# Reading a nanobody interface: substitutions against a spider mite prefoldin subunit

The target, probable prefoldin subunit 6 from Tetranychidae (possibly one domain of it): MESKNMSTKLADEIAKFNNLQKEYQKVCTTHQQLDEQLNENKIVKQEFDLLDESSAVYKLIGPALIKQELKEAKDNVQNRIKYISTEMKKQEELLKRIEKQQLEQKEVIGKLQKQG

The starting binder, a 120-residue nanobody: EVQLVESGGGLVQAGGSLRLSCAASGFTFEIYSTTWYRQAPGKEREWVAAIYSSGSTYYADSVKGRFTISRDNSKNTVYLQMNSLKPEDTAVYYCNVLVRRLPDIFASYWGQGTQVTVSS

Backbone model:
């Protein structure tokens, strides 16, 4: 009876740790995707900074390409860069919280293993 | 940086042929369309021919049947085959590419041009 309850408690805590690891990996994947988007937008911003009046920029809205003012197009890409950078920082903070939770969970599991 | 290089211009007698090239480099994304324009001295720039990523081609009435636009994807190059050339085809020829830079953002870019001169 009590031996089953201790084995169940250990198994439950191991499952919590495994779920934290899965969550950690999901956040890492999201961070990587954001980093790739950030790099793409930075390259586009650099190229748009070199464009002159003979070049034109268009935005796809539904099925249509709508000509954009060059200054507005540059501002829009810069705003995307800022947004993506902010989202990446949120993911980094989340990773730190998960790392702390994993460390705490390892201590819980370690204590249960020694008692058994 | 996106770069377009036109080549293949020169001096040719009426009735002759030239093949222009537009080579694009400096990017890793697909070209949505390539369009040839020409500008004769003292005249406005005029549209000549276009090829889209779909493979669809279009021509101005003044060149239809004489000019053929084609694409070599392995070289990222578009060609304009110009046959049965006339003195009125004399112009600087420019290529313009429309490129998808982000999923919802497109940009067009111009080459520097190549001179075509047709003597009578």
């Amino acid at each position: 009876m009590e031996s089953k309850n201790m084995s169940t408690k250990l198994a439950d805590e191991i499952a919590k740790f495994n779920n934290l690891q899965k969550e950690y990996q999901k956040v890492c994947t999201t961070h990587q995707q954001l980093d790739e988007q950030l790099n793409e937008n930075k390259i586009v911003k650099q190229e748009f900074d070199l464009l002159d009046e003979s070049s034109a920029v268009y935005k796809l809205i539904g099925p249509a390409l709508i000509k954009q003012e060059l200054k507005e197009a540059k501002d829009n890409v810069q705003n995307r860069i800022k947004y993506i950078s902010t989202e990446m920082k949120k993911q980094e903070e989340l990773l730190k919280r998960i790392e702390k939770q994993q460390l705490e969970q390892k201590e819980v599991i370690g204590k249960l293993q020694k008692q058994g | 940086e996106v770069q377009l290089v036109e080549s293949g211009g020169g001096l040719v007698q009426a009735g002759g042929s030239l093949r222009l090239s537009c080579a694009a480099s400096g990017f890793t994304f697909e070209i949505y369309s390539t369009t040839w324009y020409r500008q004769a001295p003292g005249k406005e720039r005029e549209w000549v021919a276009a090829i889209y990523s779909s493979g669809s081609t279009y021509y101005a009435d003044s060149v239809k049947g004489r000019f053929t636009i084609s694409r070599d994807n392995s070289k990222n190059t578009v060609y304009l085959q110009m046959n049965s050339l006339k003195p009125e085809d004399t112009a600087v020829y420019y290529c313009n590419v429309l490129v998808r830079r982000l999923p919802d953002i497109f940009a067009s870019y111009w080459g520097q041009g190549t001179q075509v001169t047709v003597s009578s």

Residues are numbered sequentially along each chain, rather than by an antibody scheme. All structures and binding effects here were computed, not measured, and may be mistaken.

The site combined helices with a pair of strands. On the helical side, the target offered Glu40, Asn41, Val44, Glu47, Phe48 and Arg80, with Leu51 and Ser54 in an adjoining loop. Its strands included Ala56 through Leu60, as well as Leu65. The nanobody's CDR3 loop ran alongside the first strand, where binder Asp104, Phe106 and Ser108 made backbone hydrogen bonds with target Leu60, Tyr58 and Ala56, respectively. Each variant was built on, and compared with, the running best, which at first was the starting design.

## 1. Arg100Val, Phe106Trp and Ser108Val

Together, Arg100Val, Phe106Trp and Ser108Val were predicted to impair binding severely. Arg100 had only grazed target Leu60, but Phe106 had rested against target Leu60 and Leu65, and Ser108 had hydrogen-bonded to the backbone of target Ala56. The variant could not be placed reliably, so its contacts were unknown. A bulkier ring or the lost hydroxyl may have disturbed the strand pairing.

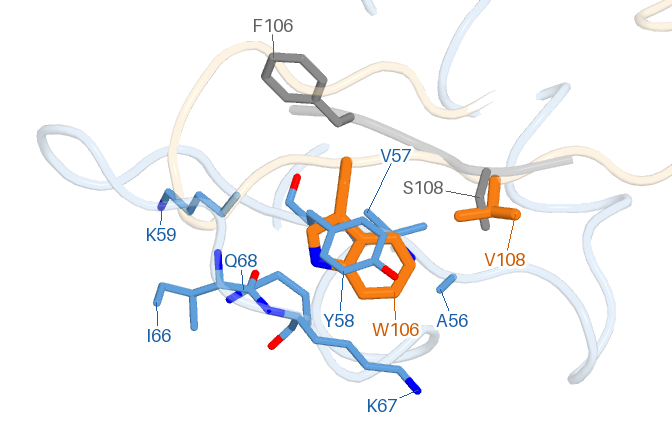
Phe106Trp and Ser108Val laid onto the earlier pose near target Ala56, Tyr58 and Lys59, with old side chains gray, new ones orange and target residues blue. Dashes in these pictures mark polar contacts in a single prediction; only those that persist from model to model count as bonds in the text.

## 2. Leu102Tyr, Ala107Tyr and Ser108Tyr

The combination of Leu102Tyr, Ala107Tyr and Ser108Tyr was computed to be strongly unfavorable. Leu102 had lain against target Glu40, Asn41 and Val44, while Ala107 had lightly brushed target Phe48, Ala56 and Val57. No dependable pose emerged. Three tyrosines may have been too bulky for a loop lying so close to the target.

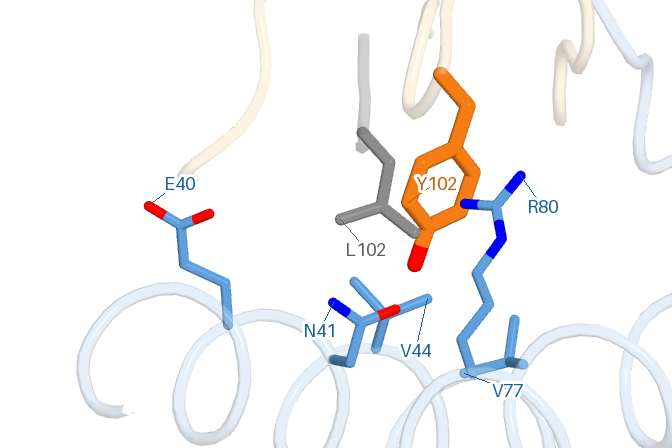
Leu102Tyr laid onto the earlier pose beside target Glu40, Asn41 and Val44.

## 3. Phe29Tyr and Arg101Gly

Pairing Phe29Tyr with Arg101Gly was predicted to impair binding greatly. Phe29, in CDR1, had no persistent target contact, whereas Arg101 had leaned on target Val44 and formed a salt bridge with target Glu47. Glycine can do neither and also makes a loop more flexible. That made it the likelier cause, although the variant's position was too uncertain to confirm this.

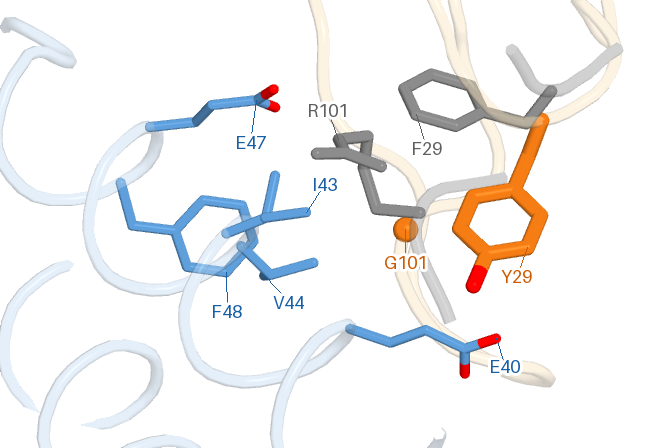
Arg101Gly and Phe29Tyr laid onto the earlier pose near target Ile43, Val44 and Glu47.

## 4. Asp104Met and Ile105Leu

Asp104Met with Ile105Leu was computed to be unfavorable. Asp104 had formed a salt bridge with target Arg80, and Ile105 had packed against target Phe48 and Lys59. Methionine lacks the charge for that bridge, and leucine lacks the branching next to the backbone that suits isoleucine to extended strands. With no trustworthy pose, either explanation remained open.

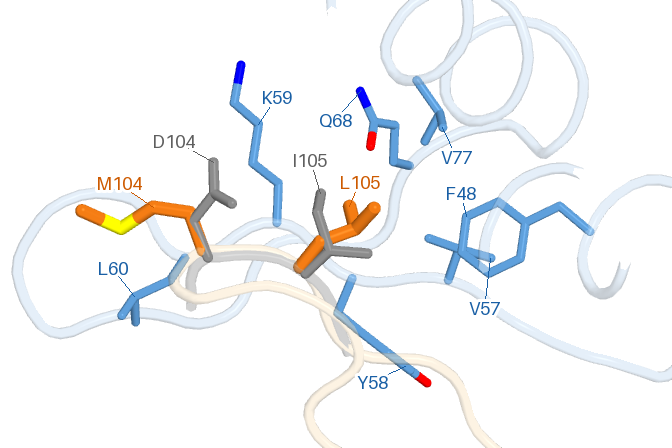
Ile105Leu and Asp104Met among target Phe48, Lys59 and Leu60.

## 5. Ile105Phe, Phe106Asp and Ser108Ala

For Ile105Phe, Phe106Asp and Ser108Ala, the computed effect was highly unfavorable, and the binding geometry was unresolved. Aspartate put a charge where Phe106 had covered target Leu60 and Leu65, which would probably be costly because nonpolar neighbors cannot replace the water around a carboxylate. Extra bulk at position 105 or the missing hydroxyl at 108 could also have contributed.

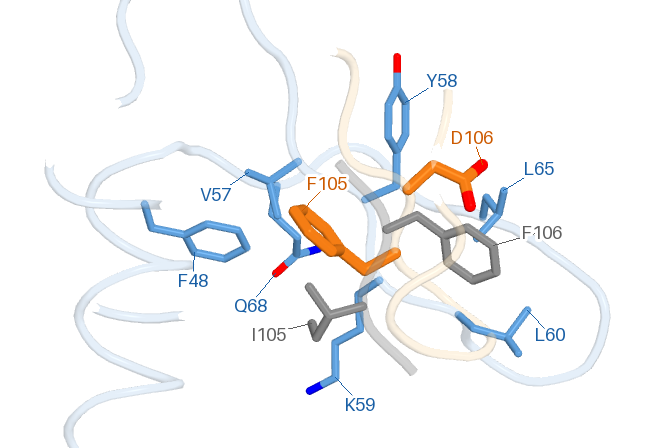
Ile105Phe and Phe106Asp laid onto the earlier pose near target Phe48, Lys59, Leu60 and Leu65.

## 6. Phe106Met and Tyr109Ala

Introducing Phe106Met and Tyr109Ala was predicted to impair binding by a wide margin. Both removed aromatic rings that had met target leucines: Leu60 and Leu65 for Phe106, and Leu51 for Tyr109. The model settled on no clear arrangement, but a loss of hydrophobic packing was a reasonable inference.

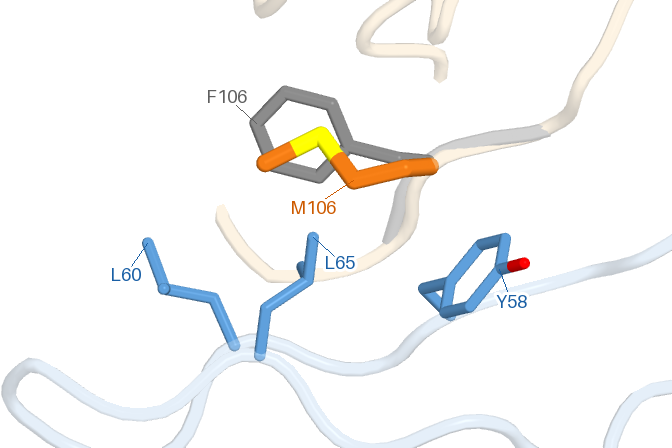
Phe106Met beside target Tyr58, Leu60 and Leu65.

## 7. Phe106Met

On its own, Phe106Met was computed to be unfavorable. Again there was no reliable pose. Methionine is hydrophobic, but its flexible chain may have been harder to hold in place against target Leu60 and Leu65. The penalty was milder than in variant 6, suggesting that Tyr109Ala had carried a cost of its own.

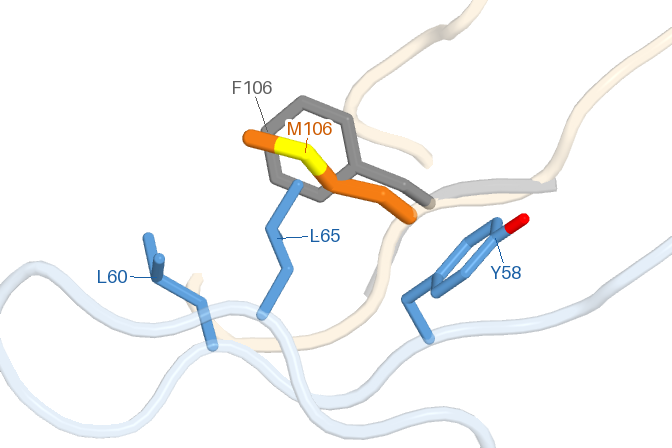
The single substitution Phe106Met with target Tyr58, Leu60 and Leu65.

## 8. Ala107Val

Ala107Val was predicted to improve binding. Alanine had made only glancing contact with target Phe48, Ala56 and Val57, whereas valine packed against target Leu51, although binder Ile105 lost its contact with target Phe48. Valine probably filled spare hydrophobic space, and its branched shape suits a strand. This variant became the running best.

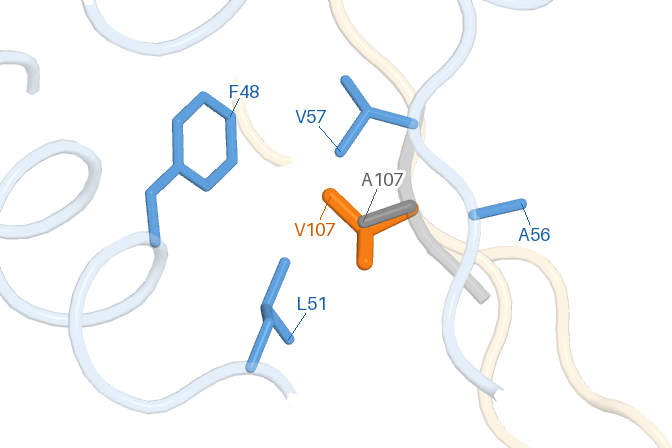
Ala107Val among target Phe48, Leu51, Ala56 and Val57.

## 9. Arg101Lys and Ser108Ile

The pair Arg101Lys and Ser108Ile was predicted to impair binding. Lysine kept the salt bridge to target Glu47 but not arginine's packing against it. Ile108 preserved the backbone bond with target Ala56 and reached target Tyr58. Elsewhere, binder Leu98 left target Tyr58, Tyr109 lost a hydrogen bond it had been making to target Glu47, and Trp110 stopped packing on target Ser54. The new contact apparently did not repay these losses.

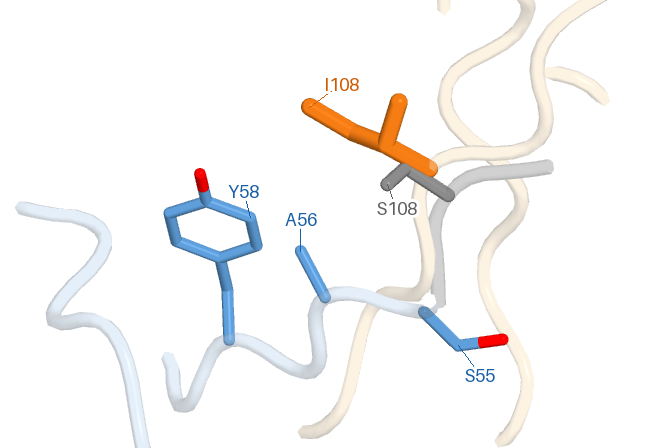
Ser108Ile next to target Ser55, Ala56 and Tyr58.

## 10. Arg101Tyr, Leu102Ser and Ile105Leu

Combining Arg101Tyr, Leu102Ser and Ile105Leu was computed to be very unfavorable. The original residues had engaged target Glu47, the helix surface around target Val44, and target Lys59, respectively. Their replacements gave no credible pose. Small, polar serine was unlikely to cover the helix as leucine had, but its effect could not be separated from the others.

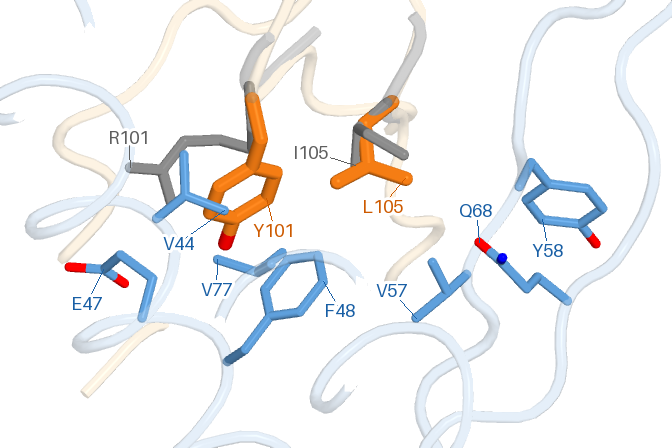
Ile105Leu and Arg101Tyr near target Val44, Glu47, Phe48 and Val57.

## 11. Ile31Val, Thr57Ile and Arg101Leu

Together, Ile31Val, Thr57Ile and Arg101Leu were predicted to improve binding. Binder positions 31 and 57 had no lasting target contact before or after. Leu101 gave up the salt bridge but packed against target Val44, Glu47 and Phe48. Binder Phe29 also reached target Ile43 and Ile105 regained target Phe48, while Leu102 lost target Glu40.

An exposed salt bridge competes with water, so covering nonpolar helix surface may have been worth more, though Arg101Leu was not tested alone. All three substitutions were carried forward in the running best.

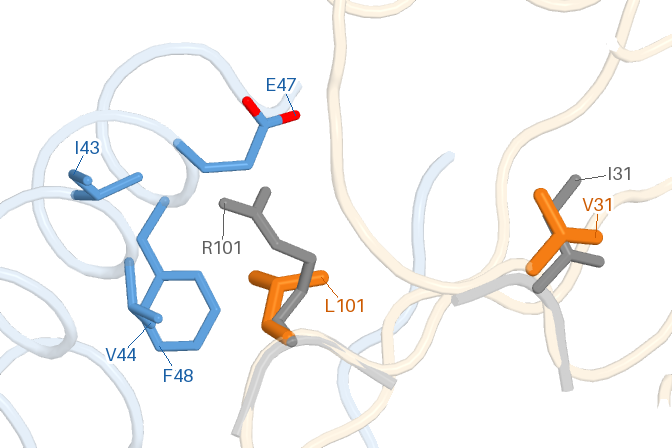
Arg101Leu and Ile31Val near target Ile43, Val44, Glu47 and Phe48.

## 12. Asp104Gly

Asp104Gly was computed to be strongly unfavorable. Glycine kept the backbone bond with target Leu60 but lost the salt bridge to target Arg80. Binder Ile105 also came away from target Lys59, while Leu102 recovered target Glu40. As a lone substitution, it pointed to the importance of the aspartate side chain, probably through its charge, although glycine's flexibility could have added to the cost.

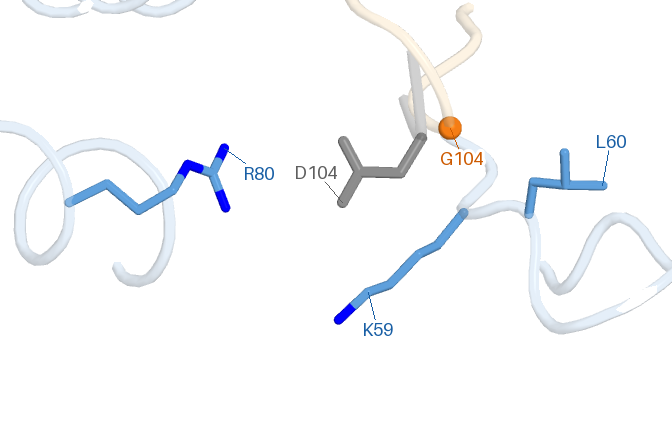
Asp104Gly beside target Lys59, Leu60 and Arg80.

## 13. Leu101His, Asp104Gly and Ser108Gly

With Leu101His, Asp104Gly and Ser108Gly, binding was predicted to be heavily impaired, and the nanobody had no well-defined placement. Histidine brought a polar ring to where leucine had covered target Val44 and Phe48, and the glycines may have loosened the segment paired with the target strand. Since Asp104Gly alone had carried a large penalty, little could be inferred about its partners.

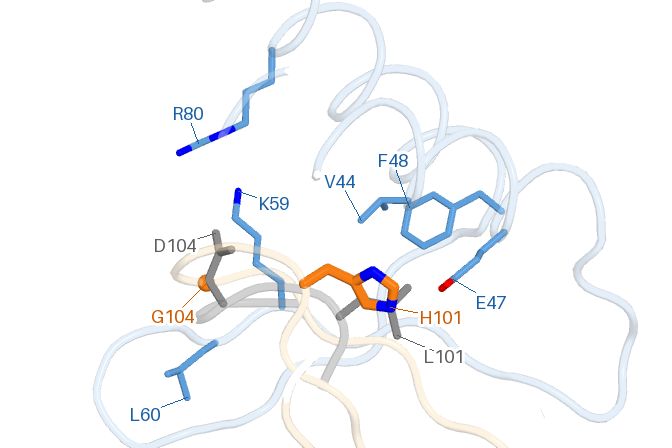
Leu101His and Asp104Gly with target Val44, Glu47, Phe48 and Arg80.

## 14. Ile57Thr

The reversion Ile57Thr was computed to be essentially neutral. Neither residue at this CDR2 position made steady contact with the target. The gain in variant 11 therefore probably came from Arg101Leu, Ile31Val or both. The running best retained Ile57.

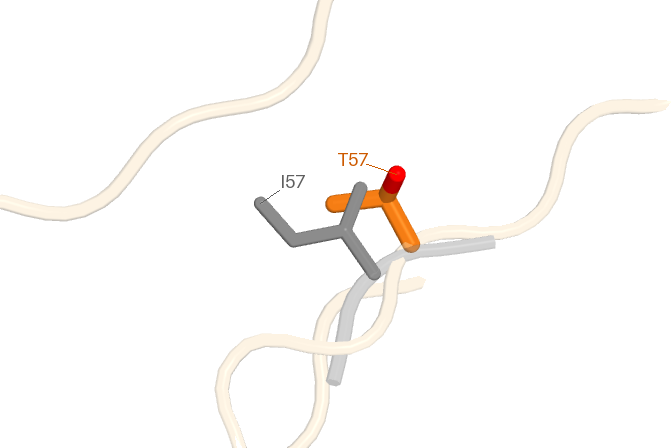
Ile57Thr, with no target residue close enough to be drawn.

## 15. Thr28Ile and Phe106Val

Thr28Ile with Phe106Val was computed to be favorable. Position 28 had no steady target contact in either form. Val106 kept the backbone bond with target Tyr58 and the packing on target Leu65, but no longer reached target Leu60. Binder Val2 gained packing and a backbone hydrogen bond with target Glu47, and Phe27 met target Glu40. Meanwhile, binder Phe29, Leu98 and Leu101 lost target Ile43, Tyr58 and Phe48, respectively.

Compact, strand-favoring valine may have let the nanobody settle differently against the helix, but neither substitution was isolated. Both entered the running best.

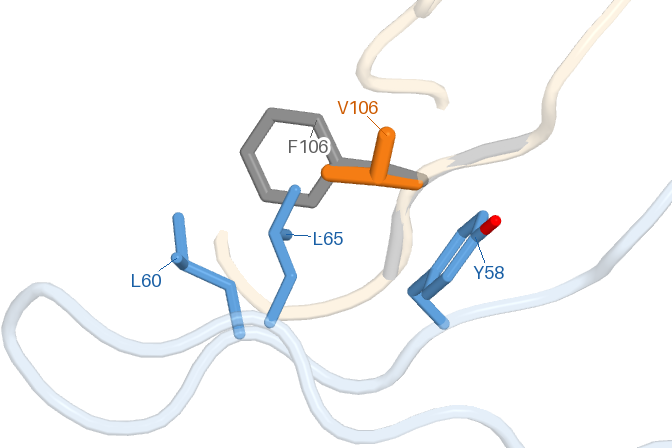
Phe106Val alongside target Tyr58, Leu60 and Leu65.

## 16. Phe27Tyr, Leu102Trp and Tyr109Pro

Phe27Tyr, Leu102Trp and Tyr109Pro were jointly predicted to impair binding sharply. Phe27 had covered target Glu40, Ile43 and Val44, with Leu102 close by, while Tyr109 had hydrogen-bonded to target Glu47 and packed against it and target Leu51. No convincing pose was found. Larger side chains may have crowded the helix, and proline removed the tyrosine's ring and hydroxyl while constraining the backbone.

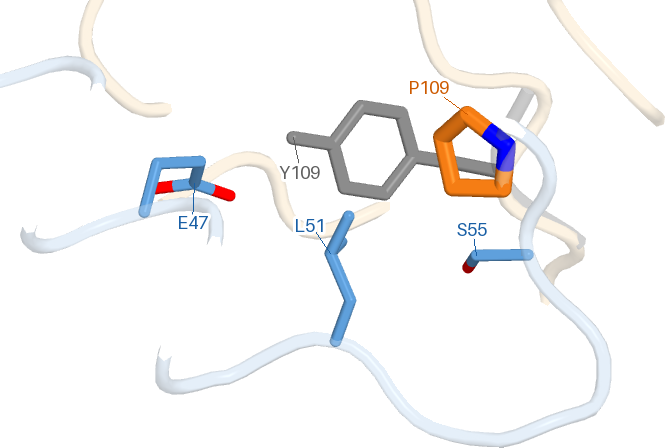
Tyr109Pro laid onto the earlier pose near target Glu47, Leu51 and Ser55.

## 17. Val107Lys

The computed effect of Val107Lys was highly unfavorable. Valine had packed against target Leu51, and the lysine variant could not be positioned with confidence. A long, charged side chain probably suited this small hydrophobic space poorly, consistent with the earlier gain from alanine to valine.

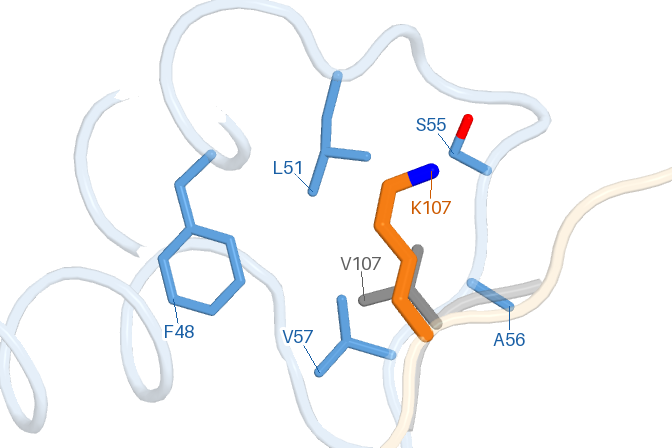
Val107Lys among target Phe48, Leu51, Ala56 and Val57.

## 18. Asp104Leu and Val106Tyr

Asp104Leu with Val106Tyr was predicted to impair binding greatly. Both new residues kept their backbone bonds and added packing on target Leu60, but the salt bridge to target Arg80 disappeared. Binder Phe29 gained target Ile43 and Glu47, and Leu101 regained target Phe48, while Val2 stopped packing on target Glu47 and Phe27 lost target Glu40 and Ile43. The extra packing seemingly could not replace the charge pair, echoing variant 12, though tyrosine may have shared the blame.

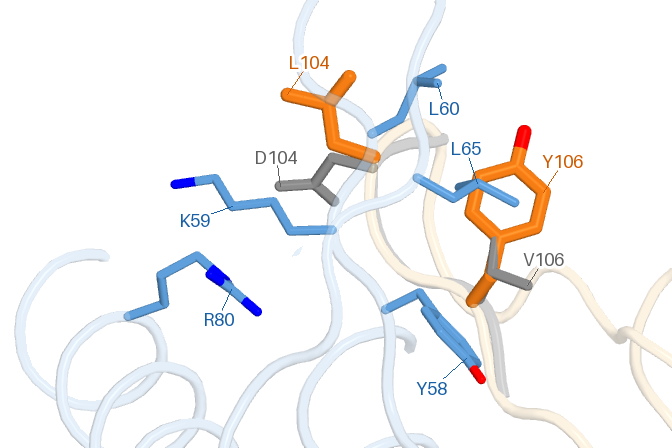
Val106Tyr and Asp104Leu with target Tyr58, Leu60, Leu65 and Arg80.

## The final design

The overall best was variant 15, which carried Thr28Ile, Ile31Val, Thr57Ile, Arg101Leu, Phe106Val and Ala107Val. It was predicted to bind far better than the starting design, with a confidently modelled interface.

Its sequence: EVQLVESGGGLVQAGGSLRLSCAASGFIFEVYSTTWYRQAPGKEREWVAAIYSSGSIYYADSVKGRFTISRDNSKNTVYLQMNSLKPEDTAVYYCNVLVRLLPDIVVSYWGQGTQVTVSS

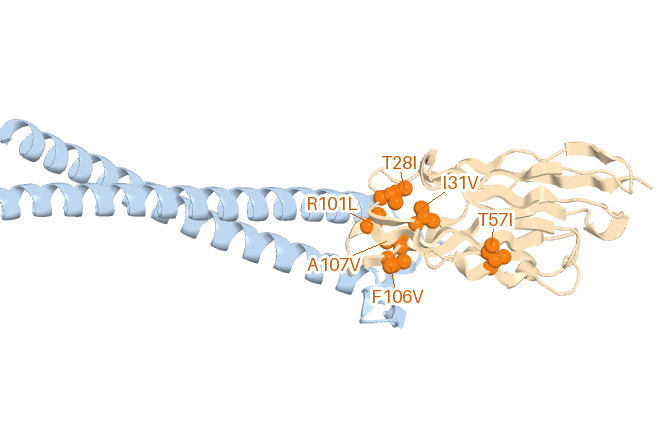
The whole final complex, with the target pale blue, the binder pale orange and side chains that differ from the start as orange spheres.

## What this target wants from a binder

The predictions favored a CDR3 that paired as a strand, with binder positions 104, 106 and 108 bonding to the backbone of target Leu60, Tyr58 and Ala56. Among the side chains, the clearest evidence supported aspartate at 104, facing target Arg80, and a compact hydrophobic valine at 107, against target Leu51. The best design also had Ile105 on target Phe48, Val106 on target Leu65 and a small serine at 108, with binder Tyr32 and Arg100 covering target Leu60.

On the helix, the favored arrangement placed nonpolar binder Phe27, Leu101 and Leu102 around target Val44. Binder Val2 and Tyr109 hydrogen-bonded to target Glu47, and Trp110 met target Ser54. These preferences were less certain, since none was tested singly.

The predictions argued against removing the acid at 104, placing lysine at 107 or using methionine at 106. Combinations that put bulky aromatics or glycines into CDR3, or removed Tyr109, also fared poorly. They favored modest, well-fitting hydrophobic side chains that left the strand pairing and the salt bridge to target Arg80 intact.